# Substitutions in a minibinder against a MerR-type protein

The target is an HTH (helix-turn-helix) MerR-type domain-containing protein from Kibdelosporangium phytohabitans, and its sequence here may represent a single domain.

Target sequence: MIDSQFTYTVSEVAEQSGVAASAIRFYEKHGIITGTRTSGNQRRFTEDAACRVKVARVAQRIGYKVAEIADLLDGLPNNPKTEDWQRLHDDLIKEAEKRIAEINAQLAALKTGDKLCELPGSPTLS

Its site is largely helical, with adjoining loops. One stretch runs from Val19 to His30 and another from Arg57 to Val66, together presenting basic side chains, aromatic rings and exposed backbone. The binder, a 63-residue minibinder, faces them with its second and third helices.

Starting design: SSAELYAELSAKAEELLAAGSTLDEIVDAFFEIAENSGDEDFRDFEFLDFLEAVEEKKKELDQ

Folding the sequences together gives this model.
């Protein structure tokens, strides 16, 4: 009756997601994946844990804070489908493009001679 | 800045690795140090890379 939703070990999730075992503990601690403990005090995770970890890793590299990643993933339905993951993937692309555009705007300002710091009376460089 | 936190974590890693501590014990100690620091930028952007590096070192020592 009750399915085996919490069956994957730390090692299995780490292998499936391509991260170290300590990273799995990090993501569990911050609510990105949900684990339970067996009677032998072993961690078990859901079938979608590896996908959650993959998304979290990419999102951190884009510049998401850990709490933002947890919120992003909390928006997923239970047992997410391919369409749900595709939508999240597309949202990550759009956010990354937005952050790239913001960086490019700062770079353009630097290239036009904007100064980061200037003391009173300092000569202007040309 | 994270420099003091990095130094504290590195010193703790050396201590626990030398003592033959389990990975779980090392990770527990690191979570406590990072939480006590309150350095959210380190937690969000650097801590995971540090954990993975220490885990790799632990594997080398245990082989």

Every structure and binding outcome described here is computed, not measured. Each round makes a substitution in the working design, the best so far, and is judged against it.

## Round 1: E55P

What does proline do in place of the binder's Glu55, in helix 3?

Prediction: It is severely damaging to predicted affinity. Glu55 hydrogen-bonds to the side chain and backbone of target Ser22, whereas the variant has no reliable bound arrangement. Proline cannot replace those bonds and may also distort the helix.

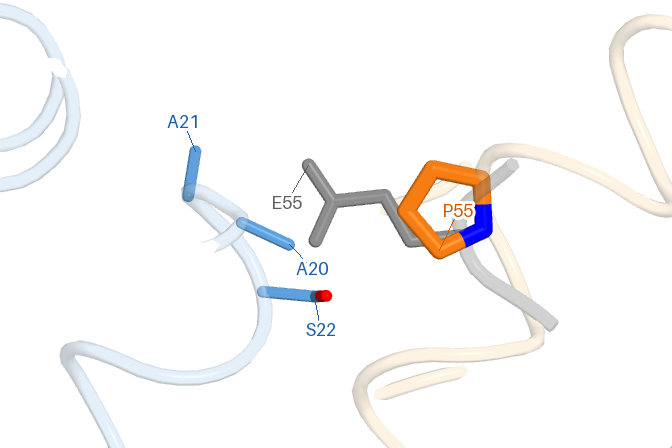
E55P beside target Ala20, Ala21 and Ser22, with the old side chain gray, the new one orange and target residues blue. Here and below, any dashes link polar atoms that lie close in one sampled model; the text counts only contacts that most of the models share.

## Round 2: L48M

How does methionine compare with the binder's Leu48, in helix 3?

Prediction: The substitution is predicted to be neutral and is not kept. Both hydrophobic side chains rest against target Ala23, Phe26 and Tyr27. Binder Leu51 gains a backbone hydrogen bond to target Ser22, while binder Glu52 loses its salt bridge to target Arg57, changes that may offset each other.

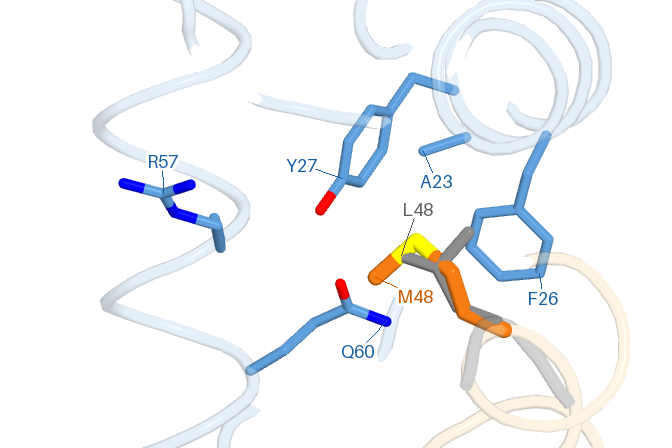
L48M with target Ala23, Phe26 and Tyr27.

## Round 3: D44N

What if the binder's Asp44, in helix 3, becomes uncharged asparagine?

Prediction: Predicted affinity decreases. Aspartate lies against target Lys65 and Val66, with backbone-mediated hydrogen bonds to Gln60 and Val66. Asparagine keeps the Lys65 contact and the Val66 bond but loses the rest. Binder Phe45 leaves target Tyr64 and Lys65, and the Glu52 salt bridge disappears, suggesting that aspartate helps seat this helix.

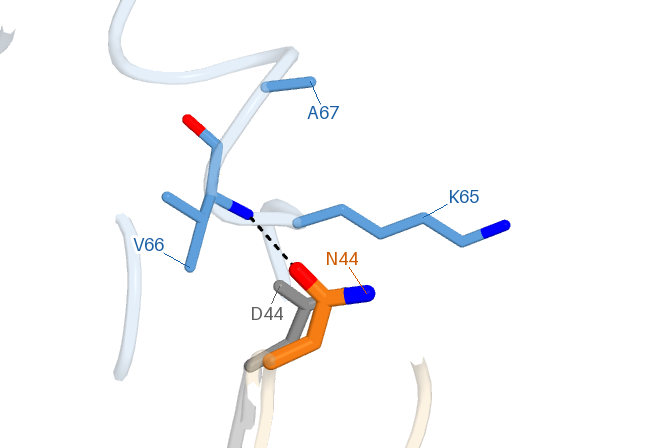
D44N with target Lys65, Val66 and Ala67.

## Round 4: E55F

Can phenylalanine stand in for binder Glu55?

Prediction: The variant is expected to be a much weaker binder. No convincing complex emerges. Phenylalanine suits a helix better than proline does, but its side chain is equally unable to hydrogen-bond to target Ser22, a plausible shared cause.

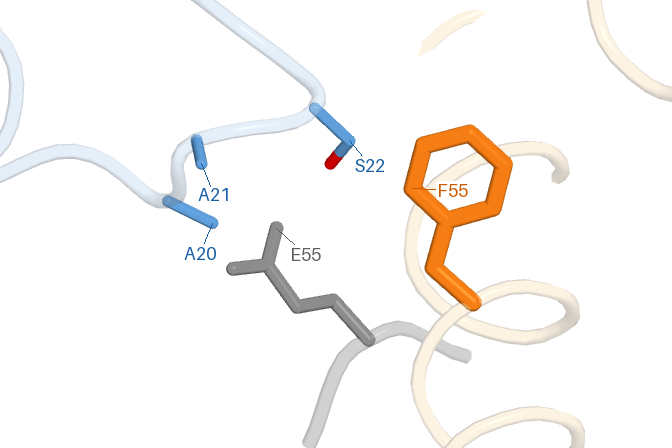
E55F with target Ala20, Ala21 and Ser22.

## Round 5: D24G

What follows when the binder's Asp24, in helix 2, becomes glycine?

Prediction: Predicted affinity falls sharply. Aspartate forms a salt bridge with target Arg25, and the glycine variant cannot be placed with confidence. Glycine removes a charge and tends to loosen helices, and this round cannot separate those effects.

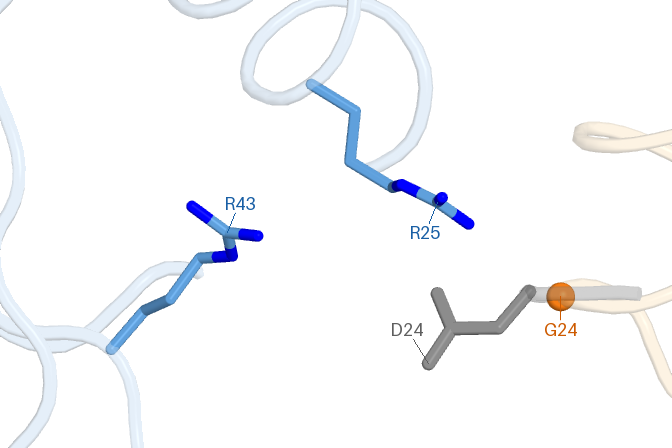
D24G with target Arg25 and Arg43.

## Round 6: E35R

What does reversing the charge of binder Glu35, in helix 2, do?

Prediction: The change is predicted to be strongly deleterious. Glutamate pairs with target Lys29, whereas arginine leaves the binding mode unresolved. Losing the salt bridge and setting like charges together probably both contribute.

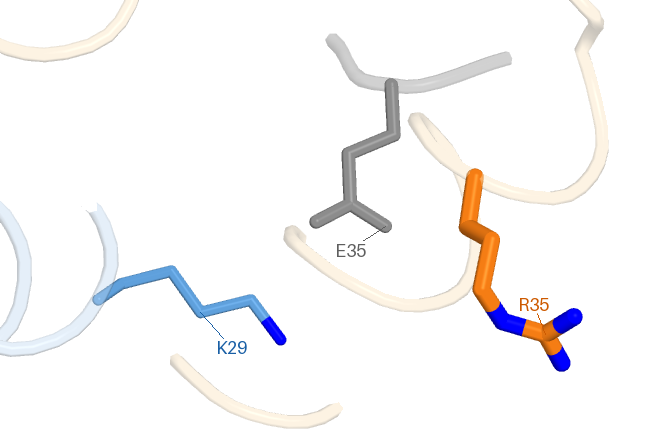
E35R with target Lys29.

## Round 7: D24E

How does the longer glutamate fare in place of binder Asp24?

Prediction: It is predicted to be tolerated, without a gain, so aspartate stays. The salt bridge to target Arg25 gives way to no persistent contact, while binder Arg43 settles against target Phe26. That bridge therefore looks dispensable, and glycine's cost may reflect flexibility or lost overall charge.

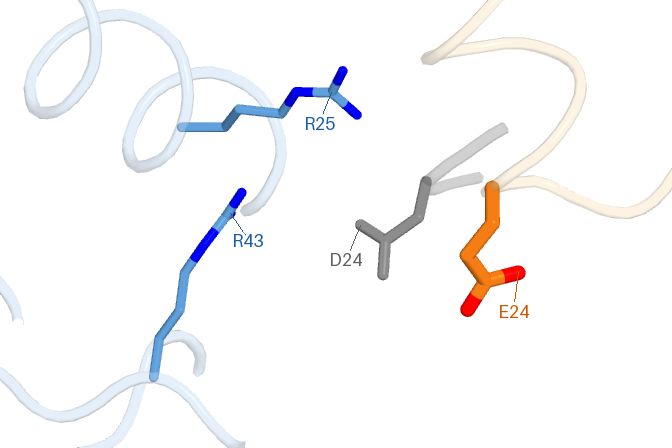
D24E with target Arg25 and Arg43.

## Round 8: E55Y

What about tyrosine, a ring with a hydroxyl, at binder position 55?

Prediction: A large decrease in affinity is predicted. Tyrosine touches target Ala20 but does not reproduce glutamate's bonds to Ser22. Binder Asp44 loses target Gln60 and Lys65, and binder Phe45 shifts from Gly63 toward Gln60, Val66 and Ile69. Added packing apparently cannot replace the polar anchor.

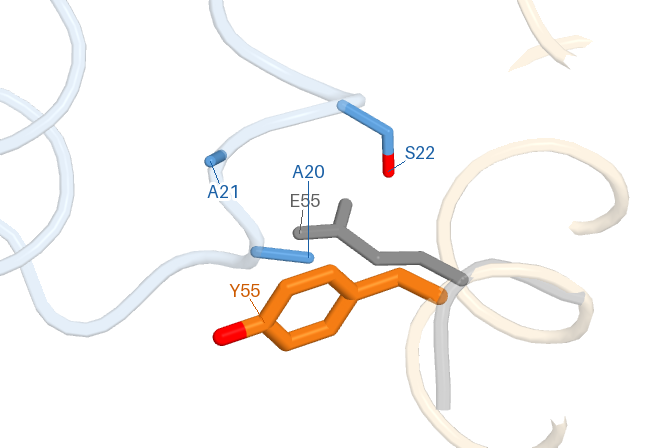
E55Y with target Ala20, Ala21 and Ser22.

## Round 9: E52Y

How does tyrosine serve in place of the binder's Glu52, in helix 3?

Prediction: Predicted affinity falls steeply. Glutamate touches target Ala20 and pairs with Arg57; tyrosine spreads over Val19, Ala20 and Ala23 but forfeits the salt bridge. Binder Asp44 loses its bond to target Gln60, and binder Phe45 leaves Tyr64 and Lys65, suggesting a wider disturbance along the helix.

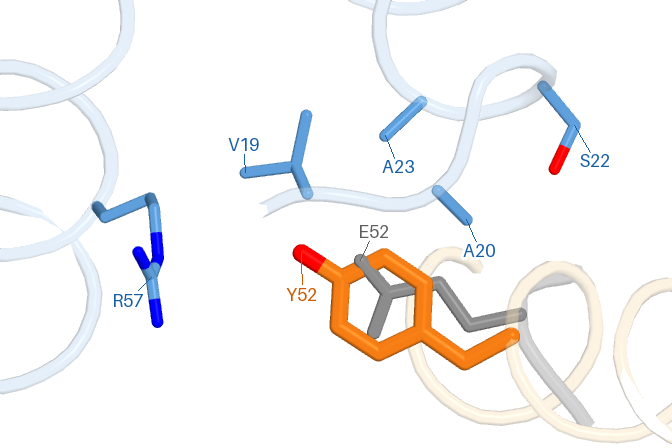
E52Y with target Val19, Ala20, Ala23 and Arg57.

## Round 10: L48I

What happens when binder Leu48 becomes its isomer, isoleucine?

Prediction: The substitution is predicted to be beneficial and enters the working design. Isoleucine covers the same target residues, Ala23, Phe26 and Tyr27. Binder Leu51 gains a backbone hydrogen bond to target Ser22, and binder Glu52 now reaches Ala23. Unlike methionine, isoleucine also preserves the Glu52 salt bridge, so its branching may seat the helix better.

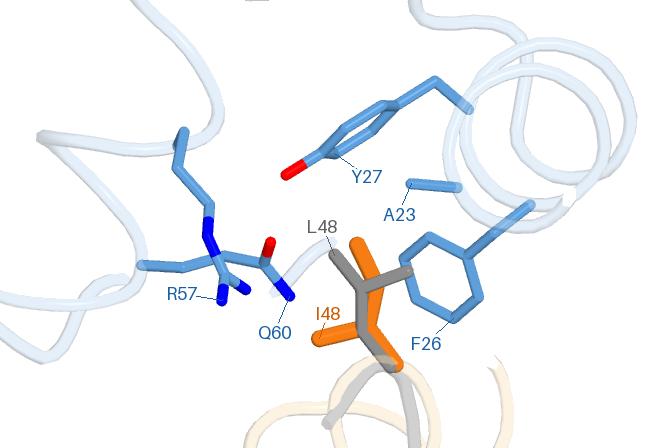
L48I with target Ala23, Phe26 and Tyr27.

## Round 11: F45H

Can histidine take over from the binder's Phe45, in helix 3?

Prediction: This variant is expected to be a weaker binder. Phenylalanine lies along target Gly63, Tyr64 and Lys65, whereas histidine only grazes Gln60. New contacts form elsewhere, but binder Asp44 loses target Gln60 and Lys65, and binder Ile48 loses Ala23. The loop seems to prefer the larger, less polar ring.

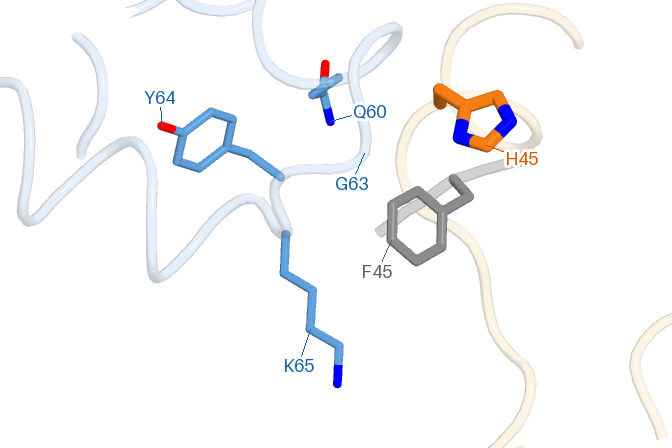
F45H with target Gln60, Gly63, Tyr64 and Lys65.

## Round 12: D44E

What if binder Asp44 keeps its charge but lengthens to glutamate?

Prediction: The change is predicted to be highly damaging. Aspartate's close fit with target Gln60, Lys65 and Val66 gives way to an uncertain complex. Taken with the asparagine result, this suggests that both charge and reach matter.

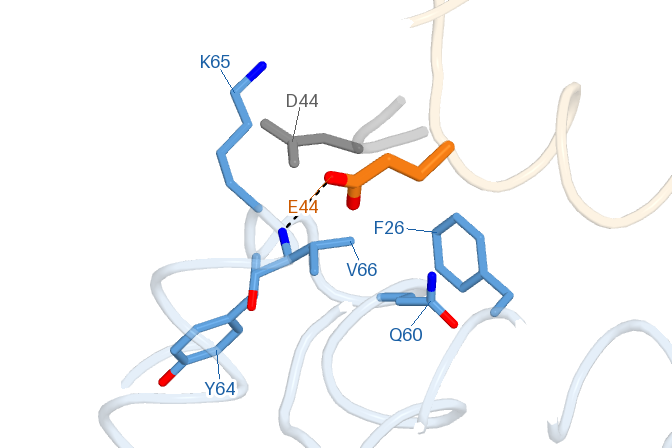
D44E with target Gln60, Lys65 and Val66.

## Round 13: Y6W

What does tryptophan do in place of the binder's Tyr6, in helix 1?

Prediction: Predicted affinity decreases greatly. Neither ring makes lasting contact with the target, yet binder Val27 loses target Arg25, and binder Asp49 loses a salt bridge to target Arg57. Direct contacts do not explain this; the bulkier ring may disturb the binder's own packing.

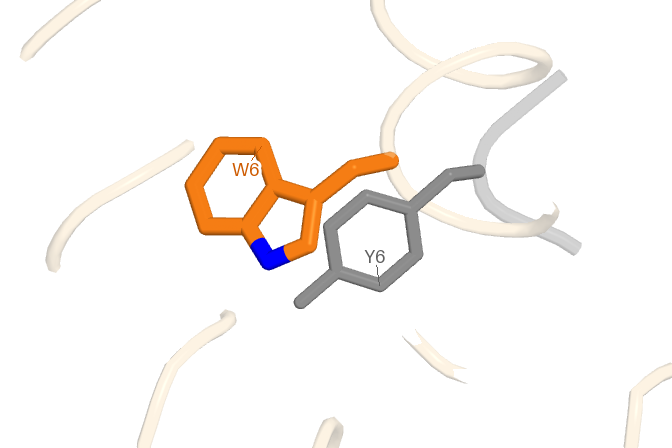
Close-up of Y6W, with no target residue near enough to draw.

## Round 14: E35Y

How does tyrosine compare with binder Glu35?

Prediction: A much weaker binder is expected. Tyrosine rests on target Lys29 and His30 and hydrogen-bonds to His30, but the Lys29 salt bridge is gone. Binder Asp24, Leu51 and Glu52 also lose their respective contacts with target Arg25, Phe26 and Ala23. As with arginine, the missing negative charge is a likely cause.

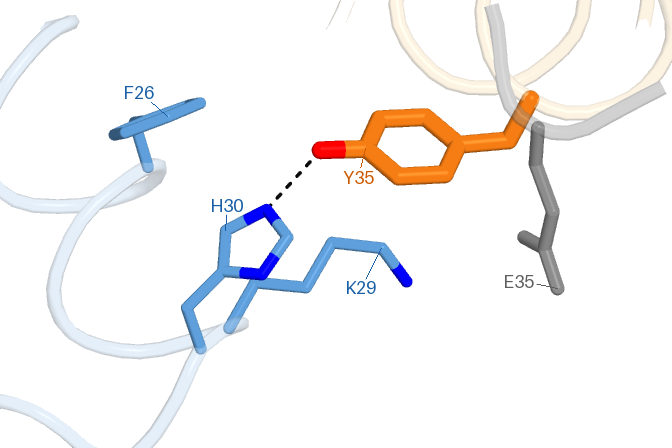
E35Y with target Phe26, Lys29 and His30.

## Round 15: E52A

What comes of shortening binder Glu52 to alanine?

Prediction: This is predicted to be severely deleterious. Glutamate contacts target Ala20 and Ala23 and pairs with Arg57; with alanine, no dependable pose is found. Both a small and a large uncharged replacement fare poorly, pointing to the salt bridge.

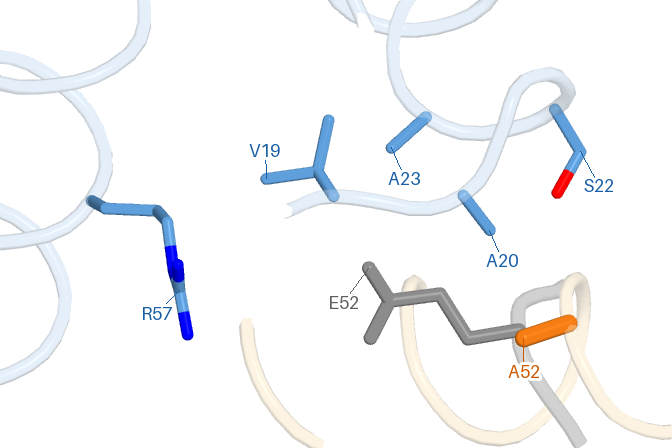
E52A with target Ala20, Ala23 and Arg57.

## Round 16: R43I

What if the binder's Arg43, in helix 3, becomes isoleucine?

Prediction: Predicted affinity rises, and the substitution joins L48I in the working design. Arginine only brushes target Phe26 and Val66; isoleucine does likewise and also skims His30. Binder Val27 gains contact with target Ser22. These modest changes explain little, though removing a positive charge near a basic site may help.

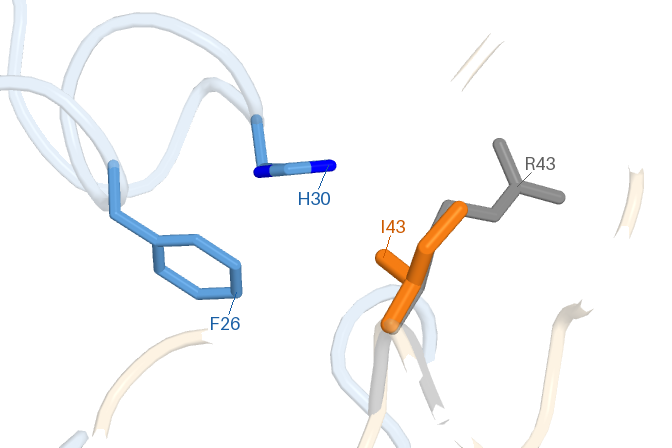
R43I with target Phe26 and His30.

## Round 17: D44E

How does glutamate at binder position 44 fare with Ile43 beside it?

Prediction: Predicted affinity again falls markedly. This time a pose forms, keeping the packing on target Lys65 and Val66 and the bond to Val66's backbone. However, the Gln60 bond disappears and binder Phe45 leaves target Gly63 and Tyr64. The extra methylene probably pushes this segment out of position.

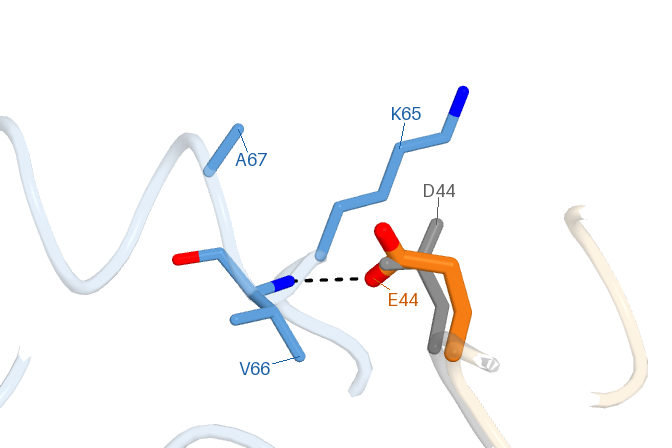
D44E with target Lys65, Val66 and Ala67.

## Round 18: L61I

What does isoleucine do in place of the binder's Leu61, near the end of helix 3?

Prediction: Predicted affinity is essentially unchanged, and leucine stays. Neither side chain steadily touches the target, consistent with a conservative exchange outside the interface.

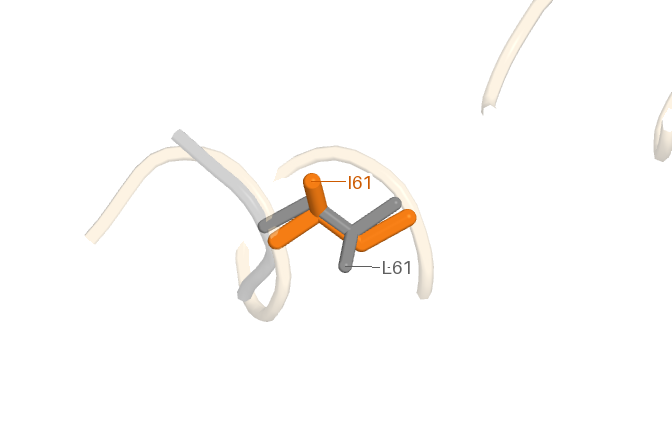
Close-up of L61I, with no target residue near enough to draw.

## Round 19: V27L

What if the binder's Val27, in helix 2, grows to leucine?

Prediction: The substitution is predicted to be neutral and is not adopted. Both residues lie against target Ser22 and Arg25. Binder Glu55 trades packing on target Ala20 for Ser22, while binder Phe45 loses Tyr64 and binder Glu52 loses its bond to Ala20's backbone. The position appears to accept either size.

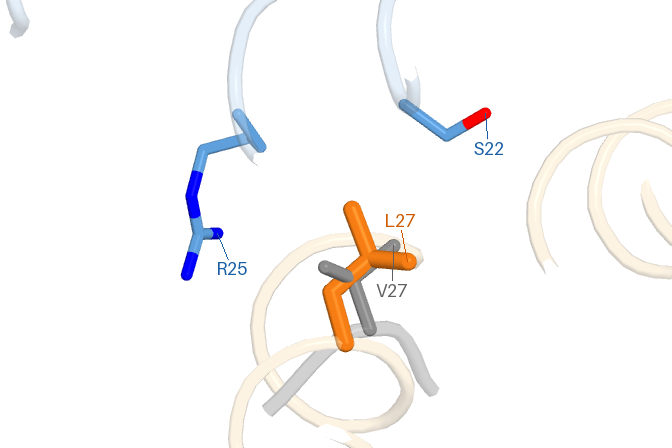
V27L with target Ser22 and Arg25.

## The final design: R43I+L48I

The best design overall carries R43I+L48I. It has a confidently modelled interface and is expected to be a much stronger binder than the starting design.

Final design: SSAELYAELSAKAEELLAAGSTLDEIVDAFFEIAENSGDEDFIDFEFIDFLEAVEEKKKELDQ

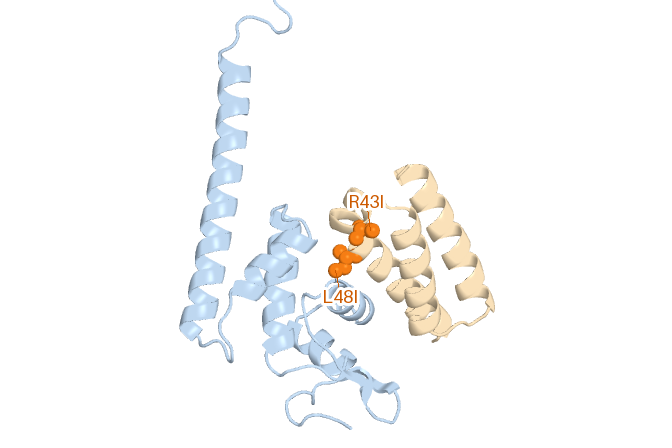
The whole final complex, with the target pale blue, the binder pale orange and the side chains changed by R43I+L48I as orange spheres.

## What this target wants from a binder

The predictions favor a hydrophobic center bordered by acidic side chains. Binder Phe31, Phe47, Ile48 and Leu51 gather around target Phe26, although only position 48 is varied here, and isoleucine does best. Binder position 45 favors phenylalanine over histidine against the target's Gly63 to Lys65 loop, and position 43 favors isoleucine over arginine.

Around that center, the predictions favor binder Glu35 for target Lys29, Glu52 for Arg57, Glu55 for hydrogen bonds at Ser22, and the short Asp44 for Gln60 and Val66. Binder Asp28 and Asp49 pair with target Arg25 and Arg61 but remain untested. Positions 24, 27 and 61 tolerate the conservative exchanges tried.

The predictions argue against trading the acidic anchors for aromatic rings, reversing the charge at position 35, shortening Glu52, or lengthening or neutralizing Asp44. They also disfavor glycine at 24, proline at 55 and tryptophan at 6, even though that last position lies away from the target.